Designing a minibinder against a bacterial AbiEii/AbiGii toxin family protein

The target is a bacterial nucleotidyl transferase of the AbiEii/AbiGii toxin family.

Target sequence: MKFDPVEICAVLSEESVDFVVLGGFAAVIHGSSLPTEDIDVIPSREWANLERLAHALTRLDAKIRISGDAVATTLDAGFIENMPHMLNLVTKYGDLDLTFTPSGALKDYEAWRAQARQAQLRDGLVVTVASLDDIIASKQAANRPKDQRALPYLESLRDELRRQSNE

Starting binder: MSIDELSDEEWEAIEVLLEELVRIAREYLTEEARKKLNRKFAKIFVRQFFEENDVPLDDELAEELADEFAKKLEKQ

Here is the predicted structure of the unmutated complex.
């Protein structure tokens, strides 16, 4: 199975899903060379958006991912609404992790969107990407072993990007 | 694996994660949604949350922890 996060974003965008890209792929969009094997997004939990998200998930042939296995279930808006924290999926374009309450101070989609920026992934595809500052703060709060390994690099990347912007 | 097979250290780590998941569920699920929560959803919550914290669960342990999660959530 080939991981193609750009195609995942394309389907979400075609269905007009409101979402912010975060995590490792968001760092890649900011210039990170760290490898990533999934894409993390935080979607709006407004009901209309959950309906659009459910339609996008159907197009993606999304299934619940547990220990690398795919578990088929109906992923409608009601199901998504009842997942309080996260919903890890496998799609035909690879792993997609929905995050509703990321670690740290930013509690929801609107908080994550506040400092997000738009990034063009290809002609006709623009996505909203979490700021590198917010990605770093969230990893600091989560403080898992994988976060500890990534943070020094990401902090250096942030500092370099800030220096370039001030020039 | 069953809960009875866990070391004291393993159980302590598991209980911390379980209580954190209960806290999250109480904050983000309405009382109505908590009443609709069934074992299928509870098992998914528990398995995915524990895997994100580097504690993968086999099917039997996931079932037992889903039961404990639901019990803790209902106490309020």
């Amino acid at each position: 199975m080939k991981f193609d996060p750009v195609e995942i974003c394309a389907v979400l965008s075609e269905e007009s899903v409101d979402f912010v890209v975060l995590g490792g792929f968001a760092a890649v969009i900011h210039g990170s060379s760290l490898p990533t094997e999934d894409i993390d997004v935080i979607p709006s939990r407004e009901w209309a958006n959950l309906e659009r998200l459910a339609h996008a998930l159907t197009r993606l042939d999304a299934k619940i991912r547990i220990s690398g296995d795919a578990v088929a279930t109906t992923l409608d808006a009601g199901f998504i609404e009842n997942m309080p924290h996260m919903l890890n999926l496998v799609t035909k374009y690879g792993d997609l992790d929905l995050t509703f309450t990321p670690s740290g101070a930013l509690k929801d989609y609107e908080a994550w969107r506040a400092q997000a920026r738009q990034a063009q992934l290809r002609d006709g595809l623009v996505v909203t990407v979490a700021s590198l500052d917010d990605i770093i703060a969230s990893k600091q709060a989560a403080n898992r072993p994988k976060d500890q390994r990534a943070l020094p690099y990401l902090e250096s990347l942030r500092d370099e990007l800030r220096r370039q912007s001030n020039e | 694996m069953s809960i009875d097979e866990l070391s004291d250290e393993e159980w302590e780590a598991i209980e911390v994660l379980l209580e954190e998941l209960v806290r999250i569920a109480r904050e983000y699920l309405t009382e109505e949604a908590r009443k609709k929560l069934n074992r299928k959803f509870a098992k998914i919550f528990v398995r995915q949350f524990f895997e994100e914290n580097d504690v993968p669960l086999d099917d039997e342990l996931a079932e037992e922890l889903a039961d404990e999660f639901a019990k803790k959530l209902e106490k309020q």

Every structure and binding effect described here is a computed prediction, and none has been measured.

1. We begin with K40Y+I44W, in the binder's third helix. K40 grazes target T73, while I44 rests against target I64, F79 and M83. The candidate is predicted to weaken binding, and the parent stays. No reliable pose emerges, so we can only suspect that tryptophan is too bulky for that hydrophobic patch.

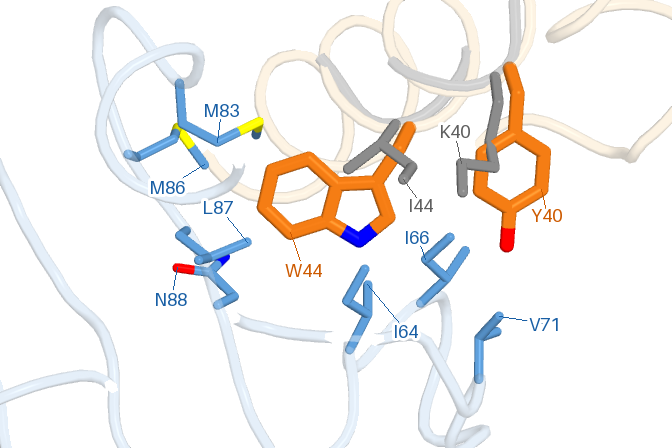
K40Y+I44W overlaid on the parent's pose near target I64, I66 and M83, with old side chains gray, new ones orange and target residues blue. Throughout, dashed lines are the polar contacts of just the one model drawn; some don't hold up in repeat predictions, and the text doesn't count them.

2. Next comes I24T+L29I. I24, in the first helix, lies against target H85, and L29, in the following loop, against target P84. Predicted affinity holds steady, and we keep the parent. Both new residues retain those contacts, suggesting some freedom in side-chain shape here.

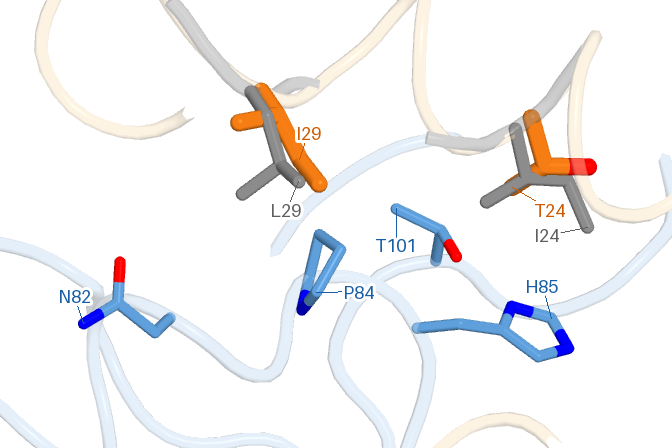
I24T+L29I beside target P84 and H85.

3. I24L+F45K changes the same H85 contact along with F45, a third-helix residue covering target N82, M83 and P84. Predicted affinity falls, so neither mutation is kept. The complex cannot be modelled with confidence. Putting a charged lysine against a largely nonpolar surface is the likelier problem, though it is not tested alone.

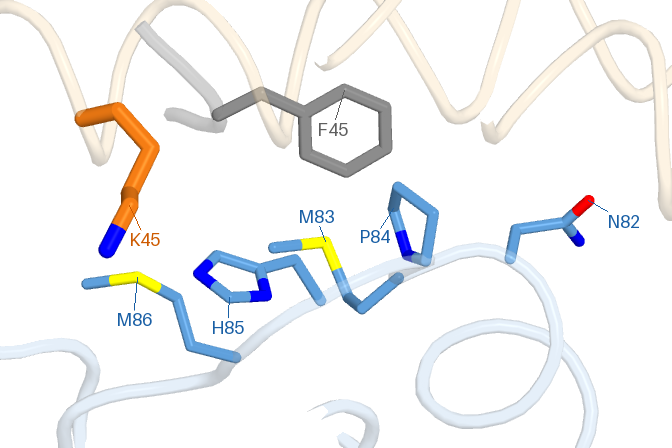
F45K overlaid on the parent's pose near target N82, M83 and P84.

4. In L29T+F41E+R47K, the outgoing residues touch target P84, F79 and I66, respectively. Predicted binding is essentially unchanged, and the parent remains. All those contacts survive, and E41 also reaches target M83 and hydrogen-bonds to target N82. Position 41 apparently does not need an aromatic ring.

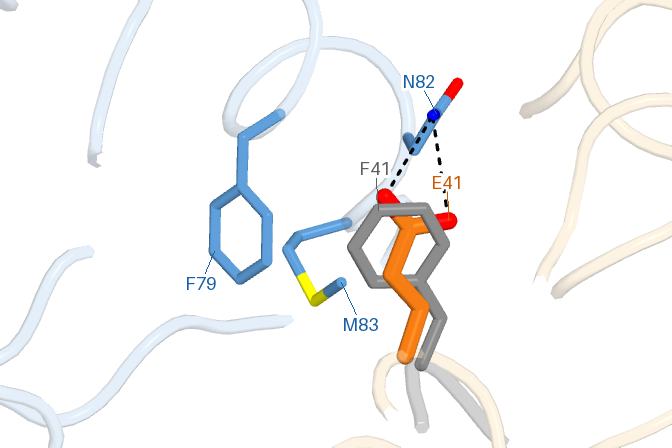
F41E among target F79, N82 and M83.

5. F41N+F45L replaces neighboring phenylalanines on the third helix, one against target F79 and the other across target N82, M83 and P84. Predicted affinity rises sharply, making this the new parent. N41 hydrogen-bonds to the F79 backbone and contacts F79, N82 and M83. L45 still covers M83 and P84, and binder L37 now meets N82. Smaller side chains may let the helix settle more snugly, but we cannot divide the credit.

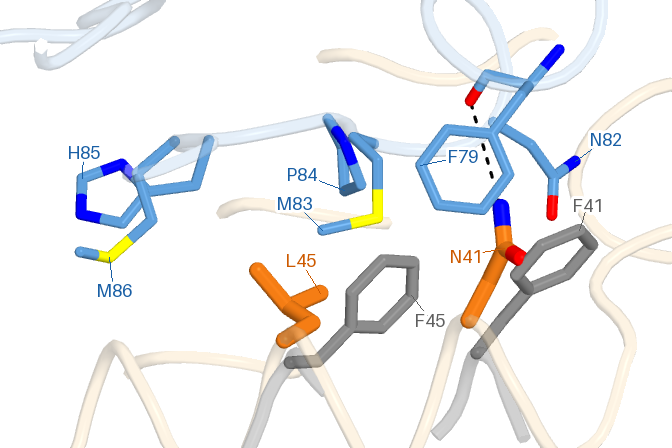
F41N+F45L facing target F79, N82, M83 and P84.

6. Now consider K40L+E51L. In this parent, K40 hydrogen-bonds to target T73, and E51 to the backbone and side chain of target S67. Predicted affinity hardly moves, and the parent stands. L40 only brushes target T73 and F79, while L51 leans on S67. The lost hydrogen bonds may be worth little, or nonpolar contact may compensate.

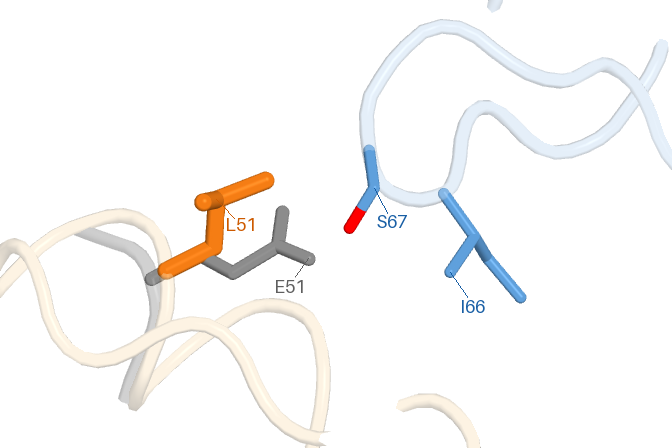
E51L next to target I66 and S67.

7. Y28N+L45I alters a first-helix tyrosine resting on target T101 and the leucine over target M83 and P84. This is predicted to strengthen binding, and both mutations carry forward. I45 keeps the leucine's partners. N28 and binder A25 now contact P84, and binder L29 reaches target N82, although L37 leaves N82 and N41 loses its backbone hydrogen bond. A closer fit of the first helix around P84 could explain the gain.

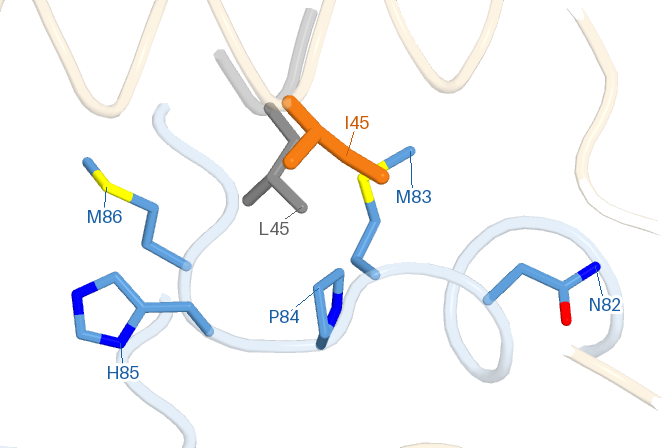
L45I against target M83 and P84.

8. With E15S+A33Q, we change a first-helix glutamate that has no lasting target contact and a second-helix alanine that skims target N82. Predicted affinity rises, and the candidate becomes the parent. Q33 hydrogen-bonds to the backbone of target E81, which a methyl side chain cannot do. That is the likely benefit, although S15, still off the interface, could help indirectly.

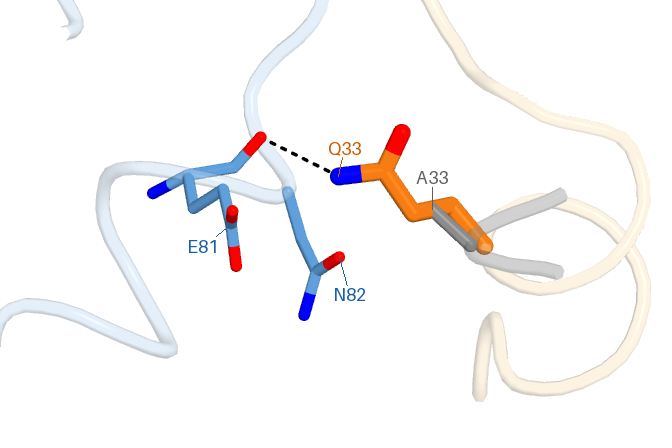
A33Q near target E81 and N82.

9. K40R+R47M swaps the lysine bonded to target T73 and the arginine lying on target I66. The predicted effect on binding is negligible, so we stay with the parent. R40 bonds to the backbone of target A72 instead, M47 keeps the I66 contact, and binder E51 packs less closely on target S67. Since lysine, arginine and methionine all serve at position 47, chain length probably matters more than charge.

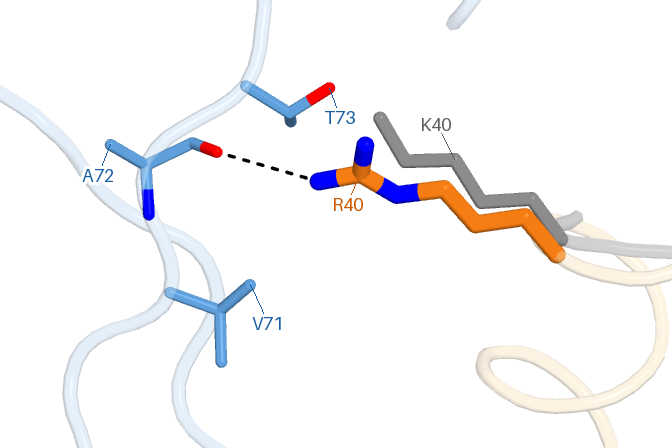
K40R beside target A72 and T73.

10. E51A+E52F removes adjacent glutamates from the third helix. E51 hydrogen-bonds to target S67, while E52 touches target M86 and forms a salt bridge with target K146, despite sitting near the negative target D97. Predicted affinity drops, and the parent is retained. A51 scarcely reaches S67, and F52 lies against M86 and target R144 with no charge to pair. Because leucine was tolerated at 51, the lost salt bridge is the stronger suspect, though alanine may also be too short.

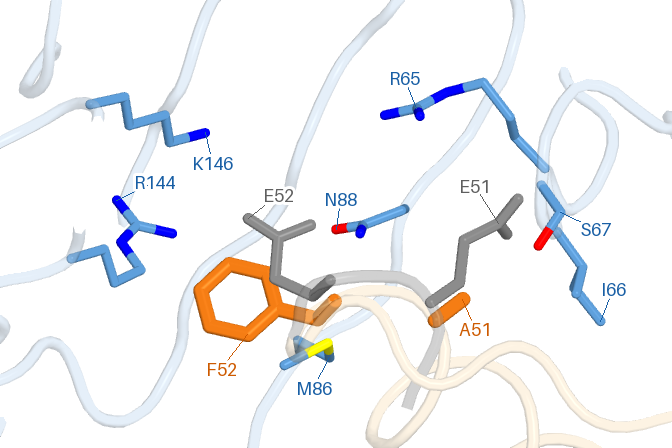
E51A+E52F near target S67, M86, R144 and K146.

11. In N28L+F49L, the asparagine touches target P84 and the third-helix phenylalanine sits against target H85. The pair is predicted to weaken binding greatly and is dropped. L28 contacts P84 and target T101, but L49 makes only glancing contact with H85 and target M86, and binder L29 leaves target N82. Losing the broad ring against histidine plausibly outweighs the packing gained elsewhere, though L28 may share the blame.

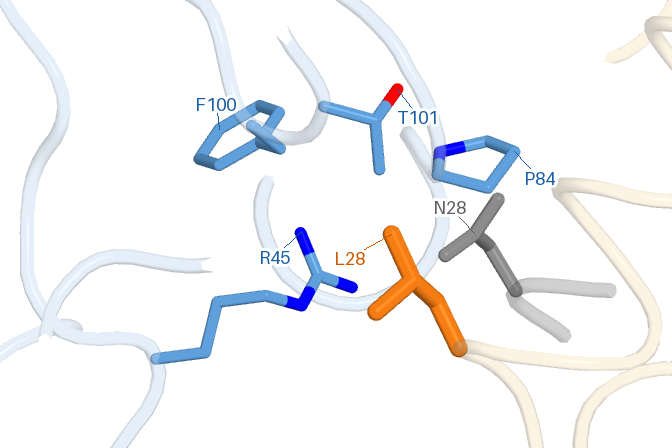
N28L near target P84 and T101.

12. I24S+E52L takes away the isoleucine on target H85 and the glutamate paired with target K146. Here predicted affinity falls steeply, leaving the parent in place. S24 hardly reaches H85, and L52 retains contact with target M86 but cannot form a salt bridge. Binder N28 gains a hydrogen bond to the target P84 backbone, while binder N41 leaves target M83. Both reduced cover of H85 and the missing charge probably contribute.

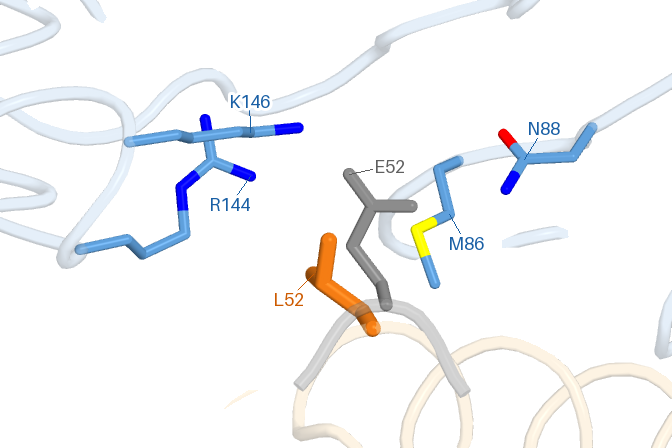
E52L among target M86, R144 and K146.

13. We turn to L29E+E51D. L29 lies on target N82 and P84, and E51 engages target S67. The candidate is predicted to weaken binding substantially, and we set it aside. D51 preserves the S67 interactions, but E29 has no stable partner and the binder shifts. Binder A25 and N28 leave P84, binder L21 and I24 move onto it, and I24 leaves target H85. This points to charge at position 29, where uncharged isoleucine and threonine were tolerated earlier.

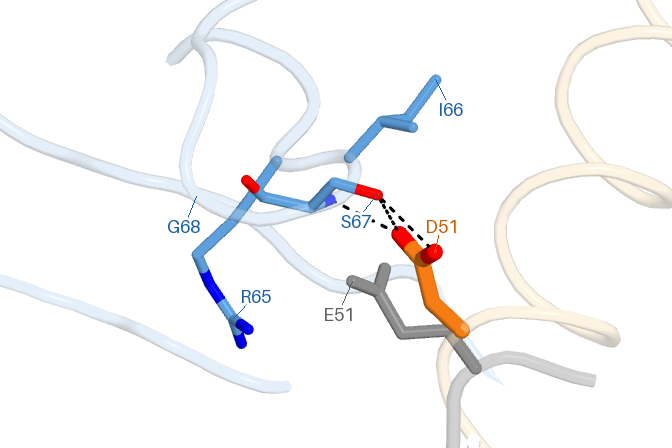
E51D beside target I66 and S67.

14. N28Y+Q48F restores the original tyrosine in place of the asparagine on target P84. It also replaces a third-helix glutamine that touches target M86 and N88 and hydrogen-bonds to the backbones of target R65 and N88. Predicted affinity falls a long way, so the parent continues. Y28 returns to target T101. F48 spreads over target I64, I66, M86, L87 and N88, and binder E52 loses its bridge to target K146. The ring may bury backbone groups that it cannot hydrogen-bond to, although the reversion at 28 could also hurt.

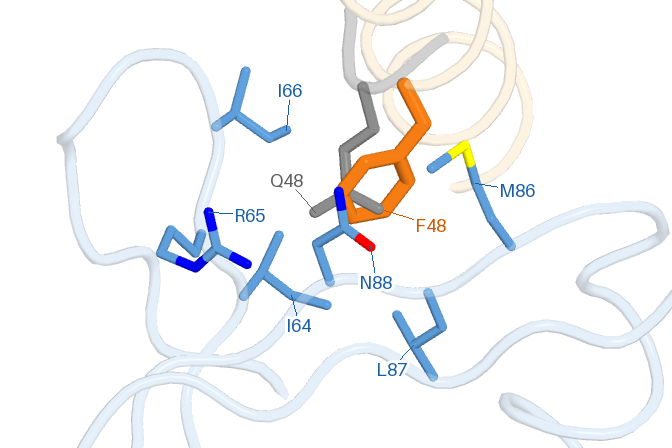
Q48F among target I64, R65, I66, M86, L87 and N88.

15. A25V+I45V+Q48M changes that same glutamine, the alanine on target P84 and the isoleucine on target M83 and P84. Together they are predicted to weaken binding, and none is kept. Both valines hold their contacts, but binder N28 leaves P84 and binder N41 leaves M83. M48 lies along target M86, L87 and N88 without the backbone hydrogen bonds. Their loss is again a plausible cause, though the valines may disturb the fit too.

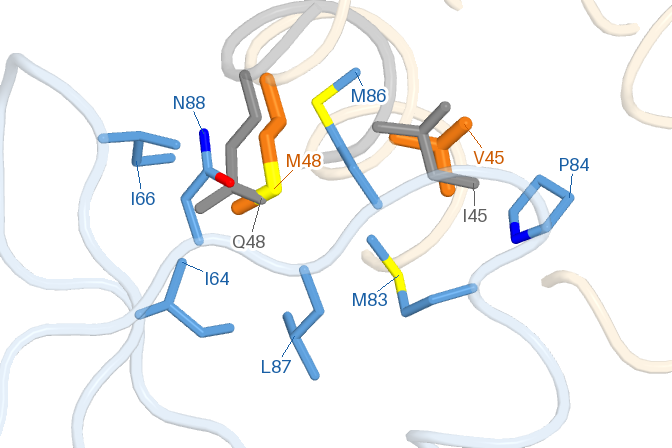
I45V+Q48M near target M83, P84, M86 and N88.

16. In L37I+N41Q+V55I, the two loop residues, L37 and V55, have no persistent target contact, while N41 touches target F79 and M83. This is predicted to strengthen binding, and we adopt it as the parent. Q41 keeps those contacts and hydrogen-bonds to the F79 backbone, perhaps thanks to its longer reach. I37 grazes target N82, and I55 stays off the interface. Elsewhere on the binder, Q33 bonds to the target E81 side chain, I24 adds target P84, and N28 moves from P84 to target T101, so the gain may be shared.

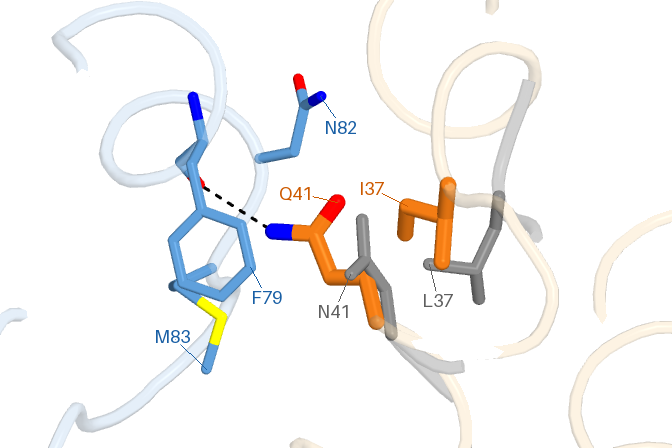
L37I+N41Q facing target F79, N82 and M83.

17. K36N+I44F changes a second-helix lysine at the fringe of target N82 and the isoleucine against target I64 and F79. Predicted affinity drops sharply, and the parent is kept. N36 is as peripheral as the lysine. F44 additionally reaches target I66 and V71, but binder E51 loses its packing and side-chain hydrogen bond with target S67. As with tryptophan, a large ring here may prop the helix away from its other partners.

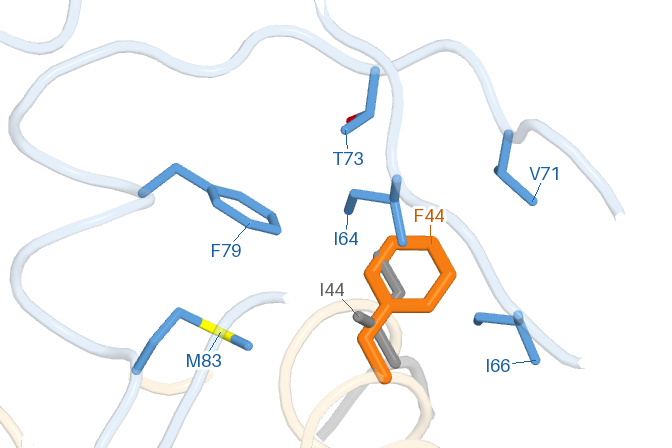
I44F among target I64, I66, V71 and F79.

The best design overall is candidate 16, with a confidently modelled interface and much higher predicted affinity than the starting binder. It carries E15S+Y28N+A33Q+L37I+F41Q+F45I+V55I.

Final binder: MSIDELSDEEWEAISVLLEELVRIARENLTEEQRKKINRKQAKIIVRQFFEENDIPLDDELAEELADEFAKKLEKQ

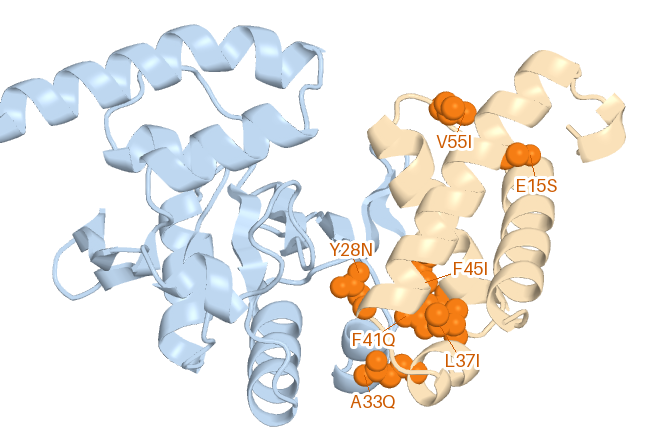
The final complex, with the target pale blue, the binder pale orange and side chains that differ from the start as orange spheres.

What does this target want? Mutations were always tested together, so preferences at single positions are inferences. The predictions favor a third helix with medium-sized hydrophobic residues at its center: I44 against target I64 and F79, and isoleucine or leucine at 45 against target M83 and P84. Around target P84 and H85, they favor binder F49, a branched residue at 24, small A25, N28 and an uncharged residue at 29.

The favored polar residues have specific partners. Binder Q48 bonds to the backbones of target R65 and N88, Q41 to the backbone of target F79, and Q33 to target E81. Binder E52 pairs with a positive target residue, R144 in the final model and K146 in earlier ones. Binder positions 40, 47 and 51 appear more forgiving.

The predictions argue against large rings at 44, charge at 29 or 45, shrinking F49, and nonpolar replacements for Q48 or E52. On this surface, they favor a close fit with satisfied polar groups over larger side chains that simply touch more of the target.